The target is a DUF4913 domain-containing protein from Nocardia, possibly a single domain of it.

Target sequence: MNEQRVDAEVDRQLKKRQSEIVAQKLDEAFEADPQLIADIEALAARTVKDKLAELTAAAAATPAPRYAHVVEWVNDYLSVVYWRDVAGVDSGHCWCAQWWRHEEAVERLTPLFQRWMQLEATAEGMLTWWALADHHMRRLLAKDGPFSRCIPTKHYAGPDAAGLPCMDPAEEGTPT

Starting binder sequence: LSLGVNFTRAQLERLIEIFWDEFERVYREYRRAKERGEDIQVYRLELNALSEIIKELRRQRREK

Here is the predicted structure of the unmutated complex.
């Protein structure tokens, strides 16, 4: 089909252009360290190769999914069906328009999306899914949750969380 | 996975930011194409690739 040949050419041109933009940002960020950049590019190439193999196998076995990734699903589905007032001081909810920059949100919403894809075709499946959605969305929207430092339209970057403080158990066992 | 490169935690944090910035740029192009009824497959592939790279970088950061 002529459209598929055009799509393949568009894909090649976009990959070329975006690879150049990422390479420029990497040079700027890491003072053109050639070994570091080579290591990043090798990691990216391996990761992309593995993902493309997975997507090709899935396309051969089933029709394309309605949503290809969790960000699309949150933006087009979850935000609509799970709407809450997040703008008012009295709302009791916090949200961040760049929610994907919060690791907890990605870790909760990714499996919630995957489970939705498994369950959405039946009424019983959706009842099960809503119970899961209520649990995770209550945690995410909480005033003391991961979005508490943001406003709904703007992500306020803090230092990436180092996580809860932990000791290494091996250091506790060292003889004195 | 097991044979990852040896980035420091600070390098990984910077890389995650760079790749999320690129994800956001591609996502805006994707949304414009989708609203115009244009072919979106190339954008979906790129968004998925960027997401997988970020997922791997986060995995490595957790091990630091």
């Amino acid at each position: 089909m002529n459209e598929q040949r055009v799509d393949a050419e568009v894909d090649r041109q976009l990959k070329k252009r975006q690879s150049e933009i990422v390479a420029q940002k990497l040079d700027e960020a890491f003072e053109a360290d050639p070994q570091l950049i080579a290591d990043i590019e090798a990691l990216a190439a391996r990761t992309v190769k593995d993902k493309l193999a997975e997507l090709t196998a899935a396309a051969a076995a089933t029709p394309a999914p309605r949503y290809a990734h969790v960000v699309e699903w949150v933006n087009d589905y979850l935000s609509v069906v799970y709407w809450r007032d997040v703008a008012g001081v009295d709302s009791g909810h916090c949200w961040c328009a760049q929610w994907w920059r919060h690791e907890e949100a990605v870790e909760r919403l990714t499996p919630l999306f995957q489970r939705w894809m498994q369950l959405e075709a039946t009424a019983e499946g959706m009842l099960t899914w809503w119970a899961l959605a209520d649990h995770h969305m209550r945690r995410l929207l909480a005033k003391d949750g991961p979005f508490s430092r943001c406003i709904p339209t703007k992500h306020y970057a803090g230092p990436d969380a180092a996580g809860l403080p932990c000791m290494d158990p091996a250091e506790e066992g060292t003889p004195t | 996975l097991s044979l990852g490169v040896n980035f420091t935690r600070a390098q990984l944090e910077r890389l995650i930011e760079i790749f999320w910035d690129e994800f956001e740029r591609v996502y805006r192009e994707y949304r414009r194409a989708k609203e115009r009824g244009e072919d979106i497959q190339v954008y979906r592939l790129e968004l998925n690739a960027l997401s997988e790279i970020i997922k791997e970088l986060r995995r490595q950061r957790r091990e630091k």

All structures here are predicted, and every binding outcome is computed from them rather than measured.

## Trial 1: Position 24

After Glu24→Gln in the binder's first helix, the predicted interface is more stable. The glutamate hydrogen-bonds to target Gln98 and Trp100 and forms a salt bridge with target Arg101. Glutamine only rests against Trp100, and the binder shifts, bringing its Arg44 against target Pro65. The lost polar contacts do not explain the gain. This variant becomes the current lead.

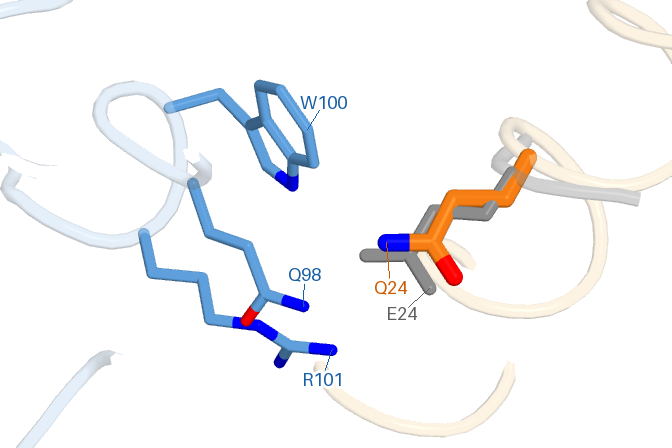
Glu24→Gln near target Gln98, Trp100 and Arg101, with the old side chain gray, the new one orange and target residues blue. Dashes in these pictures mark polar contacts in a single prediction; the text follows the consensus of the predictions, so the two can differ.

## Trial 2: Positions 23, 42 and 52

What Phe23→Ser, Val42→Ile and Glu52→Arg do is sharply reduce predicted binding. The variant cannot be placed reliably on the target. In the current lead, Phe23 lies against target His69 and Val71, Glu52 pairs with target Lys51, and Val42 has no consistent partner. Losing the ring or reversing the charge could each be costly.

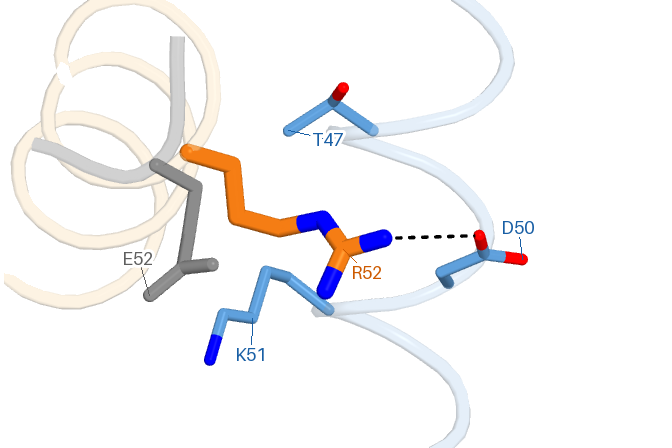
Glu52→Arg beside target Thr47, Asp50 and Lys51.

## Trial 3: Position 5

The binder is changed by Val5→Arg in its N-terminal loop, with essentially no net effect on predicted binding. Valine rests against target Asp39, while arginine, in a shifted pose, only grazes Asp39 and Leu43. Nearby opposite charges do not guarantee a salt bridge. The current lead stays.

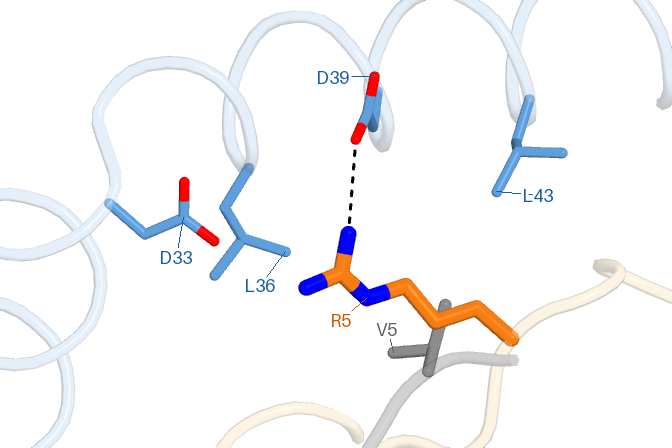
Val5→Arg near target Asp33, Leu36, Asp39 and Leu43.

## Trial 4: Positions 9, 47 and 57

After Arg9→Trp, Leu47→Glu and Leu57→Glu, the modelled interface is far less stable, with no dependable arrangement. Arg9 and Leu47 only brush target Ala162 and His69, respectively, but Leu57 sits against target Leu43. Burying a carboxylate there would plausibly be costly, though the other substitutions may contribute.

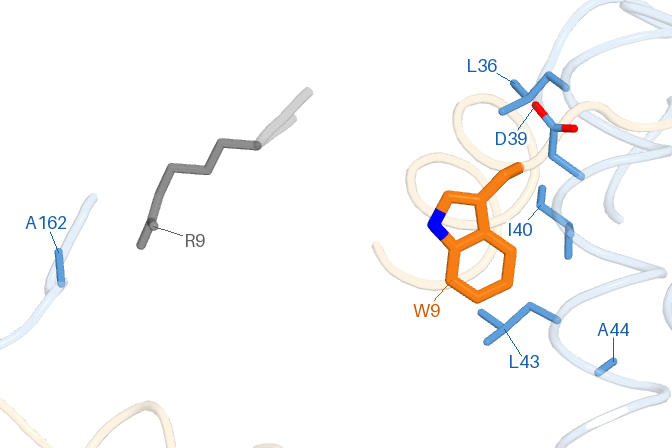
Arg9→Trp overlaid on the earlier pose, with target residues including Leu36, Asp39 and Ala162.

## Trial 5: Position 23

On its own, Phe23→Met greatly reduces predicted binding and leaves the binder's placement uncertain. Methionine is also hydrophobic, but it is flexible and lacks a flat face. The inference is that target His69 and Val71 favor the shape of the ring as well as its nonpolar character.

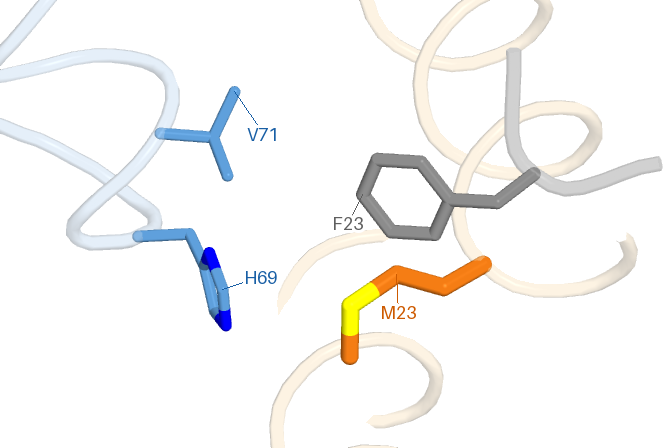
Phe23→Met beside target His69 and Val71.

## Trial 6: Positions 5, 47 and 58

The binder takes Val5→Glu, Leu47→Glu and Arg58→Asn, and predicted binding is impaired. No reliable complex emerges. Arg58 in the current lead hydrogen-bonds to the backbone of target Trp100 and lies along target Glu103, a reach asparagine probably lacks. Glu5 might also be repelled by target Asp39, and Leu47 again gives way to a charge.

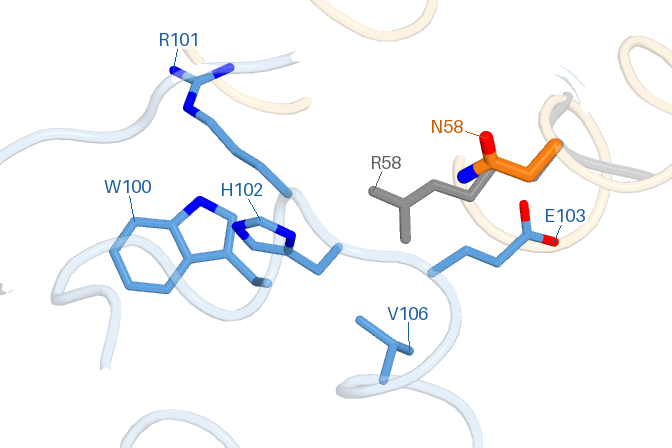
Arg58→Asn overlaid on the earlier pose, near target Trp100, Arg101 and Glu103.

## Trial 7: Positions 14, 44 and 46

With Arg14→Ile, Arg44→Lys and Glu46→Ala, the predicted interface is less stable. Ile14 loses the arginine's contact with target Phe30, and Lys44 keeps target Ala68 but loses Pro65. Position 46 has no regular partner either way. The pose shifts, and binder Asn48 loses its hydrogen bond to the backbone of Ala68. Arginine's length may matter for packing.

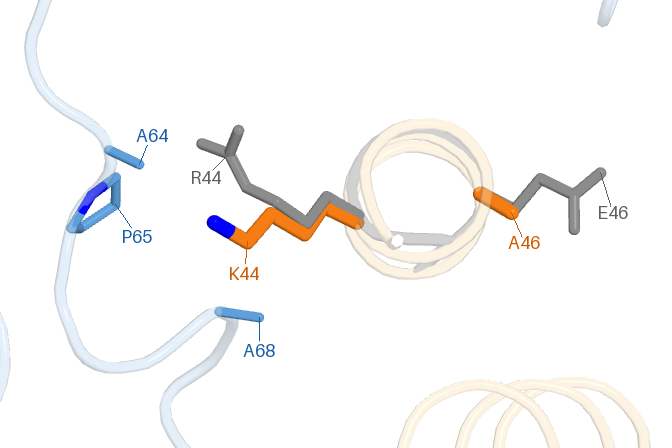
Arg44→Lys and Glu46→Ala near target Ala64, Pro65 and Ala68, with the old binder overlaid on the new pose.

## Trial 8: Position 23

What Phe23→Leu does is reduce predicted binding. Leucine still meets target His69 but no longer reaches Val71. As the binder shifts, its Arg58 gains a salt bridge with target Glu103, while its Asn48 and Ser51 lose hold of target Ala68 and His69. Like methionine, leucine seems unable to replace the broad ring.

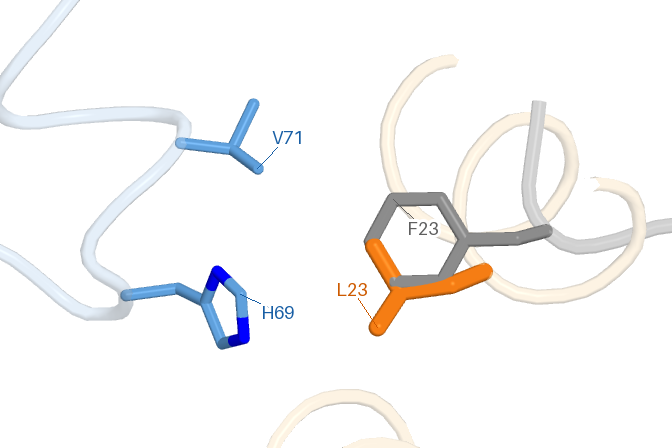
Phe23→Leu beside target His69 and Val71.

## Trial 9: Positions 31, 44 and 49

The binder receives Arg31→Leu, Arg44→Gln and Ala49→Leu, and predicted binding suffers. Its position on the target becomes uncertain. Leucine cannot make Arg31's salt bridges with target Glu72 and Asp76, glutamine may not span target Pro65 and Ala68, and Leu49 could crowd target Val48. The costs cannot be separated.

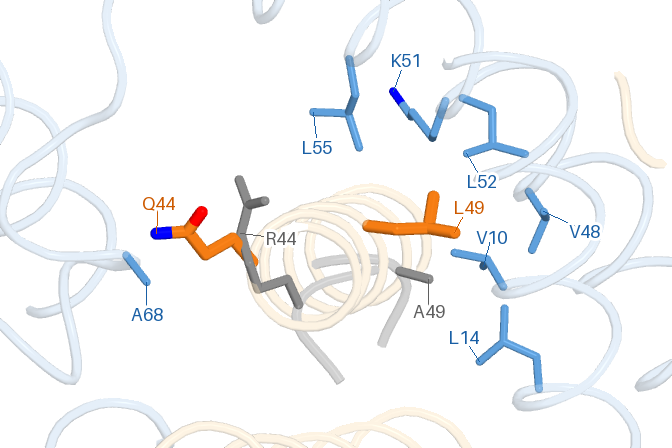
Ala49→Leu and Arg44→Gln, with target residues including Val48, Lys51 and Ala68.

## Trial 10: Positions 18, 44 and 61

After Ile18→Phe, Arg44→Leu and Arg61→Asn, the computed interface is less stable, without a trustworthy pose. Asparagine gives up Arg61's salt bridge with target Glu103, and leucine shortens the side chain lying against target Pro65 and Ala68. Ile18 only skims target Phe30, so the effect of a ring there is unclear.

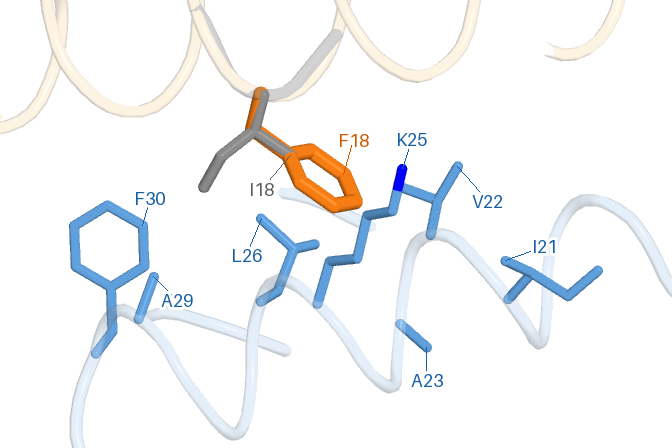
Ile18→Phe overlaid on the earlier pose, near target Val22, Lys25, Leu26 and Phe30.

## Trial 11: Positions 5, 41 and 42

Together, Val5→Arg, Gln41→Phe and Val42→Trp boost predicted binding. Positions 41 and 42, in the second helix, previously have no consistent partners. Now Phe41 lies against target Leu52 and Leu55, and Trp42 against target Gln13, Arg17 and Leu52. In the shifted pose, Arg5 pairs with target Asp33 and touches Leu36, while binder Leu45 meets target Lys51.

Since Val5→Arg alone changes little, the new aromatic packing probably drives the gain, though the arginine may help in this setting. All three substitutions enter the current lead.

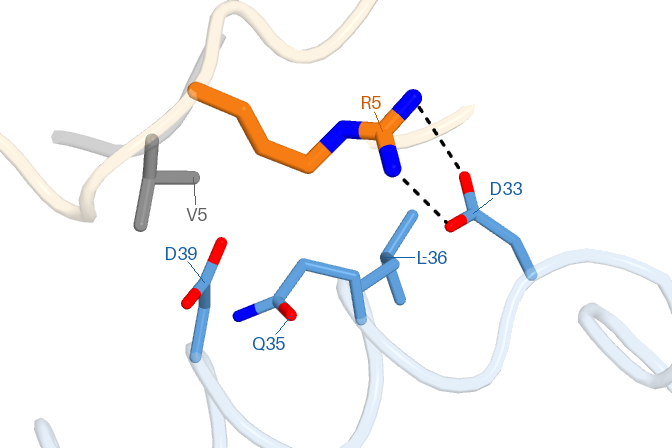
Val5→Arg near target Asp33, Gln35, Leu36 and Asp39.

## Trial 12: Positions 22, 24 and 48

The binder is changed by Glu22→Asp, Gln24→Pro and Asn48→Asp, and predicted binding is enhanced. Asp22 stays against target Val22 and adds a hydrogen bond to target Ser19. Pro24 gives up the glutamine's faint contacts around target Trp100. Asp48 loses the hydrogen bond to target Ala68's backbone but remains beside target Lys51, whose charge may suit it.

Binder Ile18, Phe41 and Arg44 gain contacts with target Val22, Thr56 and Leu55, respectively, suggesting a snugger fit, although proline usually strains a helix. The whole set is carried forward.

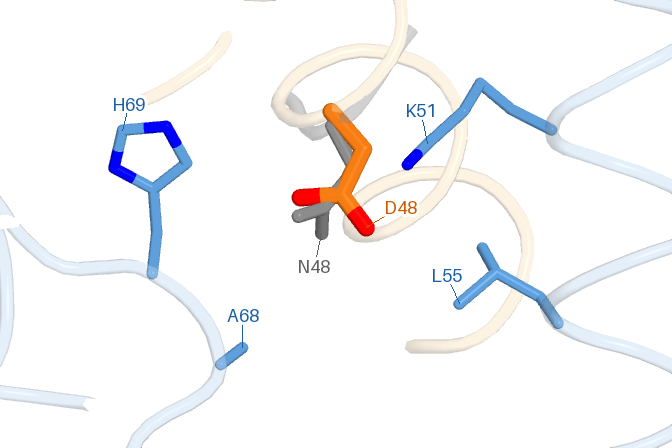
Asn48→Asp near target Lys51, Leu55, Ala68 and His69.

## Trial 13: Positions 46, 48 and 53

After Glu46→Asn, Asp48→Asn and Ile53→Arg, the predicted interface is far less stable. Asn46 still touches target Arg17, and Asn48 recovers the bond to target Ala68's backbone. Arg53 trades target Thr47 for Leu43 while staying against Ala44, putting a charge on a largely nonpolar surface. That may disturb the fit, since binder Gln11, Arg14 and Ile18 also lose contacts, but no substitution is isolated.

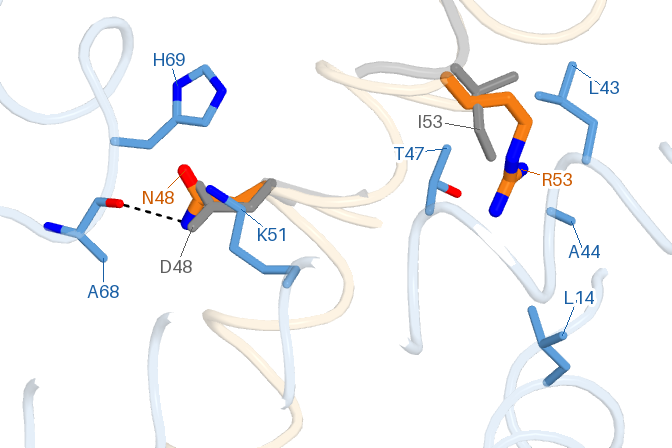
Ile53→Arg and Asp48→Asn, with target residues including Leu43, Ala44, Thr47, Lys51 and Ala68.

## Trial 14: Positions 3, 49 and 51

What Leu3→Met, Ala49→Leu and Ser51→Gly do is greatly reduce predicted binding, leaving no credible placement. Leu3 is only marginally in contact with target Asp39. Glycine removes Ser51's hydrogen bond to target His69 and may loosen the helix. Leu49 appears in another weaker variant, consistent with limited room beside target Val48.

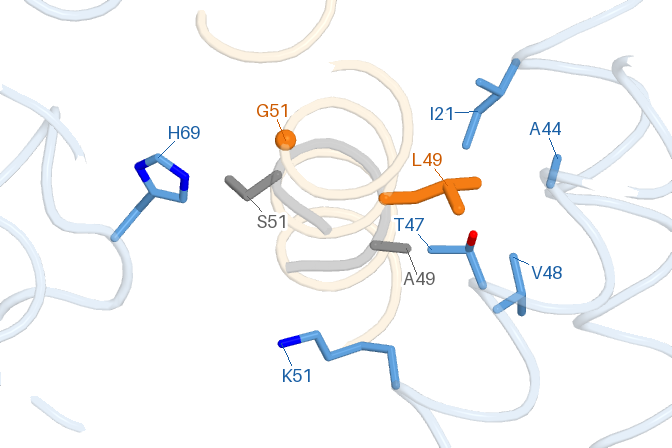
Ala49→Leu and Ser51→Gly, with target residues including Val48, Lys51 and His69.

## Trial 15: Positions 20, 35 and 46

The binder takes Trp20→Leu, Glu35→Ser and Glu46→Gln, and predicted binding improves. Leu20 keeps the contact with target Trp100 and adds Arg101, perhaps because a smaller side chain settles closer. Position 35 has no consistent partner before or after. Gln46 lets go of target Arg17, and binder Arg58 loses its bond to Trp100's backbone. The contacts only partly explain the gain, and all three substitutions join the current lead.

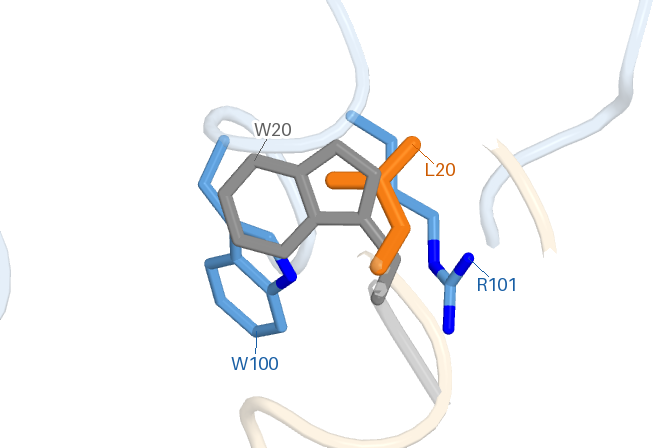
Trp20→Leu beside target Trp100 and Arg101.

## Trial 16: Positions 30, 44 and 45

With Tyr30→Arg, Arg44→Glu and Leu45→Ala, the modelled interface is far less stable and its geometry is unreliable. All three sites are well engaged in the current lead. Tyr30 meets target Ala68 and hydrogen-bonds to Glu72, Arg44 spans target Leu55, Pro65 and Ala68, and Leu45 covers target Lys51, Leu52 and Leu55. Shorter side chains at 44 and 45 would plausibly leave gaps.

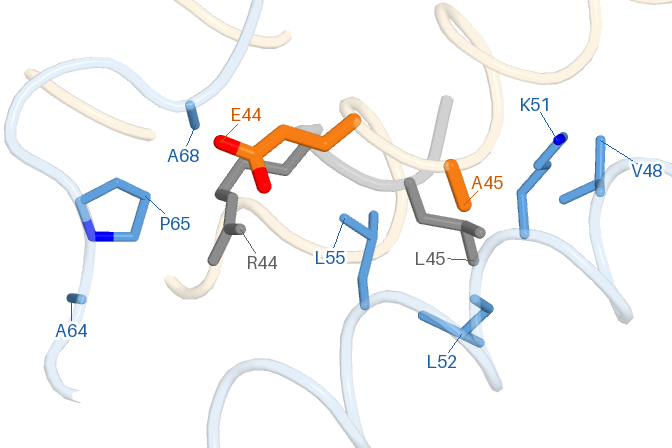
Leu45→Ala and Arg44→Glu, with target residues including Lys51, Leu52, Leu55, Pro65 and Ala68.

## Trial 17: Positions 20, 34 and 62

Combined, Leu20→Phe, Lys34→Arg and Arg62→Gly sharply reduce predicted binding, and no dependable complex results. Glycine removes Arg62's salt bridge with target Glu103, while Arg34 keeps the charge that pairs with target Glu72. Phe20 may fit target Trp100 and Arg101 less well, although an earlier lead accommodates tryptophan there.

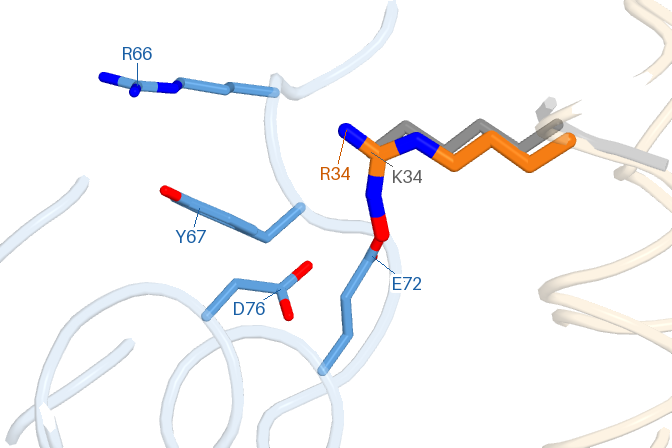
Lys34→Arg near target Arg66, Tyr67, Glu72 and Asp76.

## Trial 18: Position 30

The binder is changed by Tyr30→His, with about the same predicted binding. Histidine loses target Ala68 but still rests against and hydrogen-bonds to target Glu72, suggesting that either polar ring serves. Elsewhere, binder Leu1 meets target Arg46, and binder Arg5 pairs with target Asp39. The current lead keeps tyrosine.

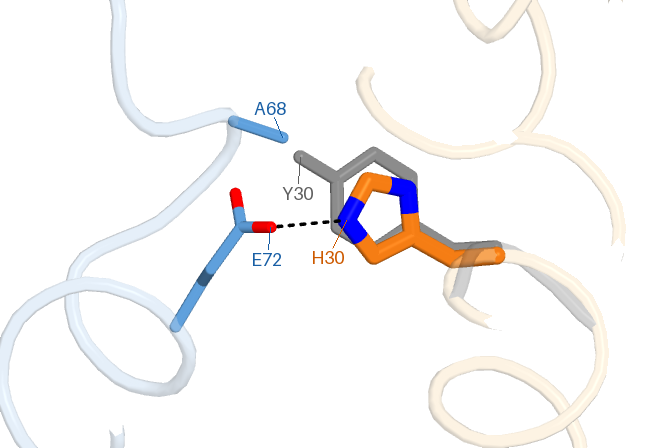
Tyr30→His beside target Ala68 and Glu72.

## Trial 19: Position 52

After Glu52→Arg, the predicted interface is far less stable. The glutamate lies against target Lys51, so arginine brings like charges together. It gains contact with target Thr47 and a salt bridge with target Glu54, and binder Asp48 now pairs with Lys51, but these do not compensate. Repulsion is the likely cause, and it may also contribute in trial 2.

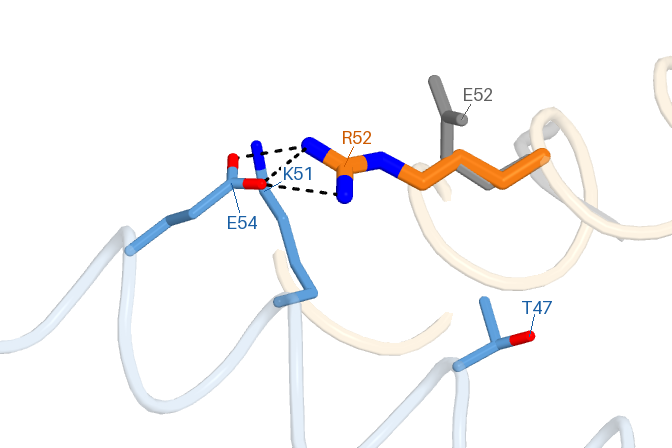
Glu52→Arg near target Thr47, Lys51 and Glu54.

## What the predictions favor

The best design comes from trial 15, with a confidently modelled interface and far better predicted binding than the start. It carries Val5→Arg, Trp20→Leu, Glu22→Asp, Glu24→Pro (by way of glutamine), Glu35→Ser, Gln41→Phe, Val42→Trp, Glu46→Gln and Asn48→Asp.

Final binder sequence: LSLGRNFTRAQLERLIEIFLDDFPRVYREYRRAKSRGEDIFWYRLQLDALSEIIKELRRQRREK

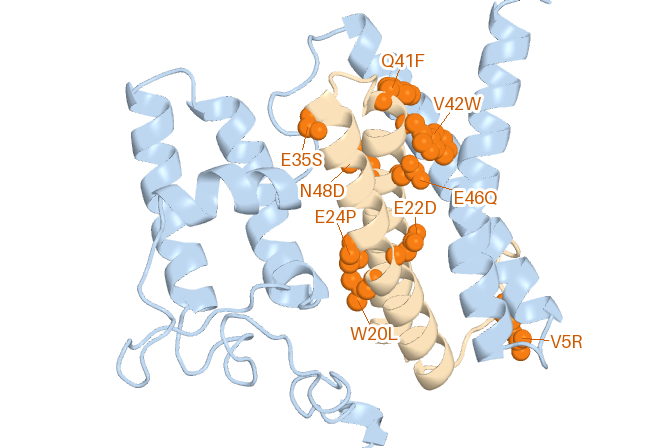
The whole final complex, with the target pale blue, the binder pale orange and side chains that differ from the start as orange spheres.

The clearest preferences come from single substitutions. The predictions favor phenylalanine at binder position 23, against target His69 and Val71, and glutamate at 52, beside target Lys51. Position 30 accepts tyrosine or histidine facing target Glu72, and position 24 does not need its original acid.

Combined substitutions and modelled contacts suggest the rest. Binder Phe41, Trp42 and Leu45 supply large hydrophobic side chains around target Leu14, Leu52 and Leu55, while Phe7, Leu15, Ile18, Phe19, Ile53 and Leu57 cover the target's nonpolar helical surfaces. Leucine suits binder position 20, a small residue 49, and a long arginine 44. Positive charges at binder 31 and 34 face target Glu72 and Asp76, and those at 58, 61 and 62 face target Glu103.

The predictions argue against aliphatic replacements for binder Phe23 and a positive charge at 52. More tentatively, they disfavor charges at 47, 53 and 57, bulk at 49, and removing the arginines that meet the target's acidic residues.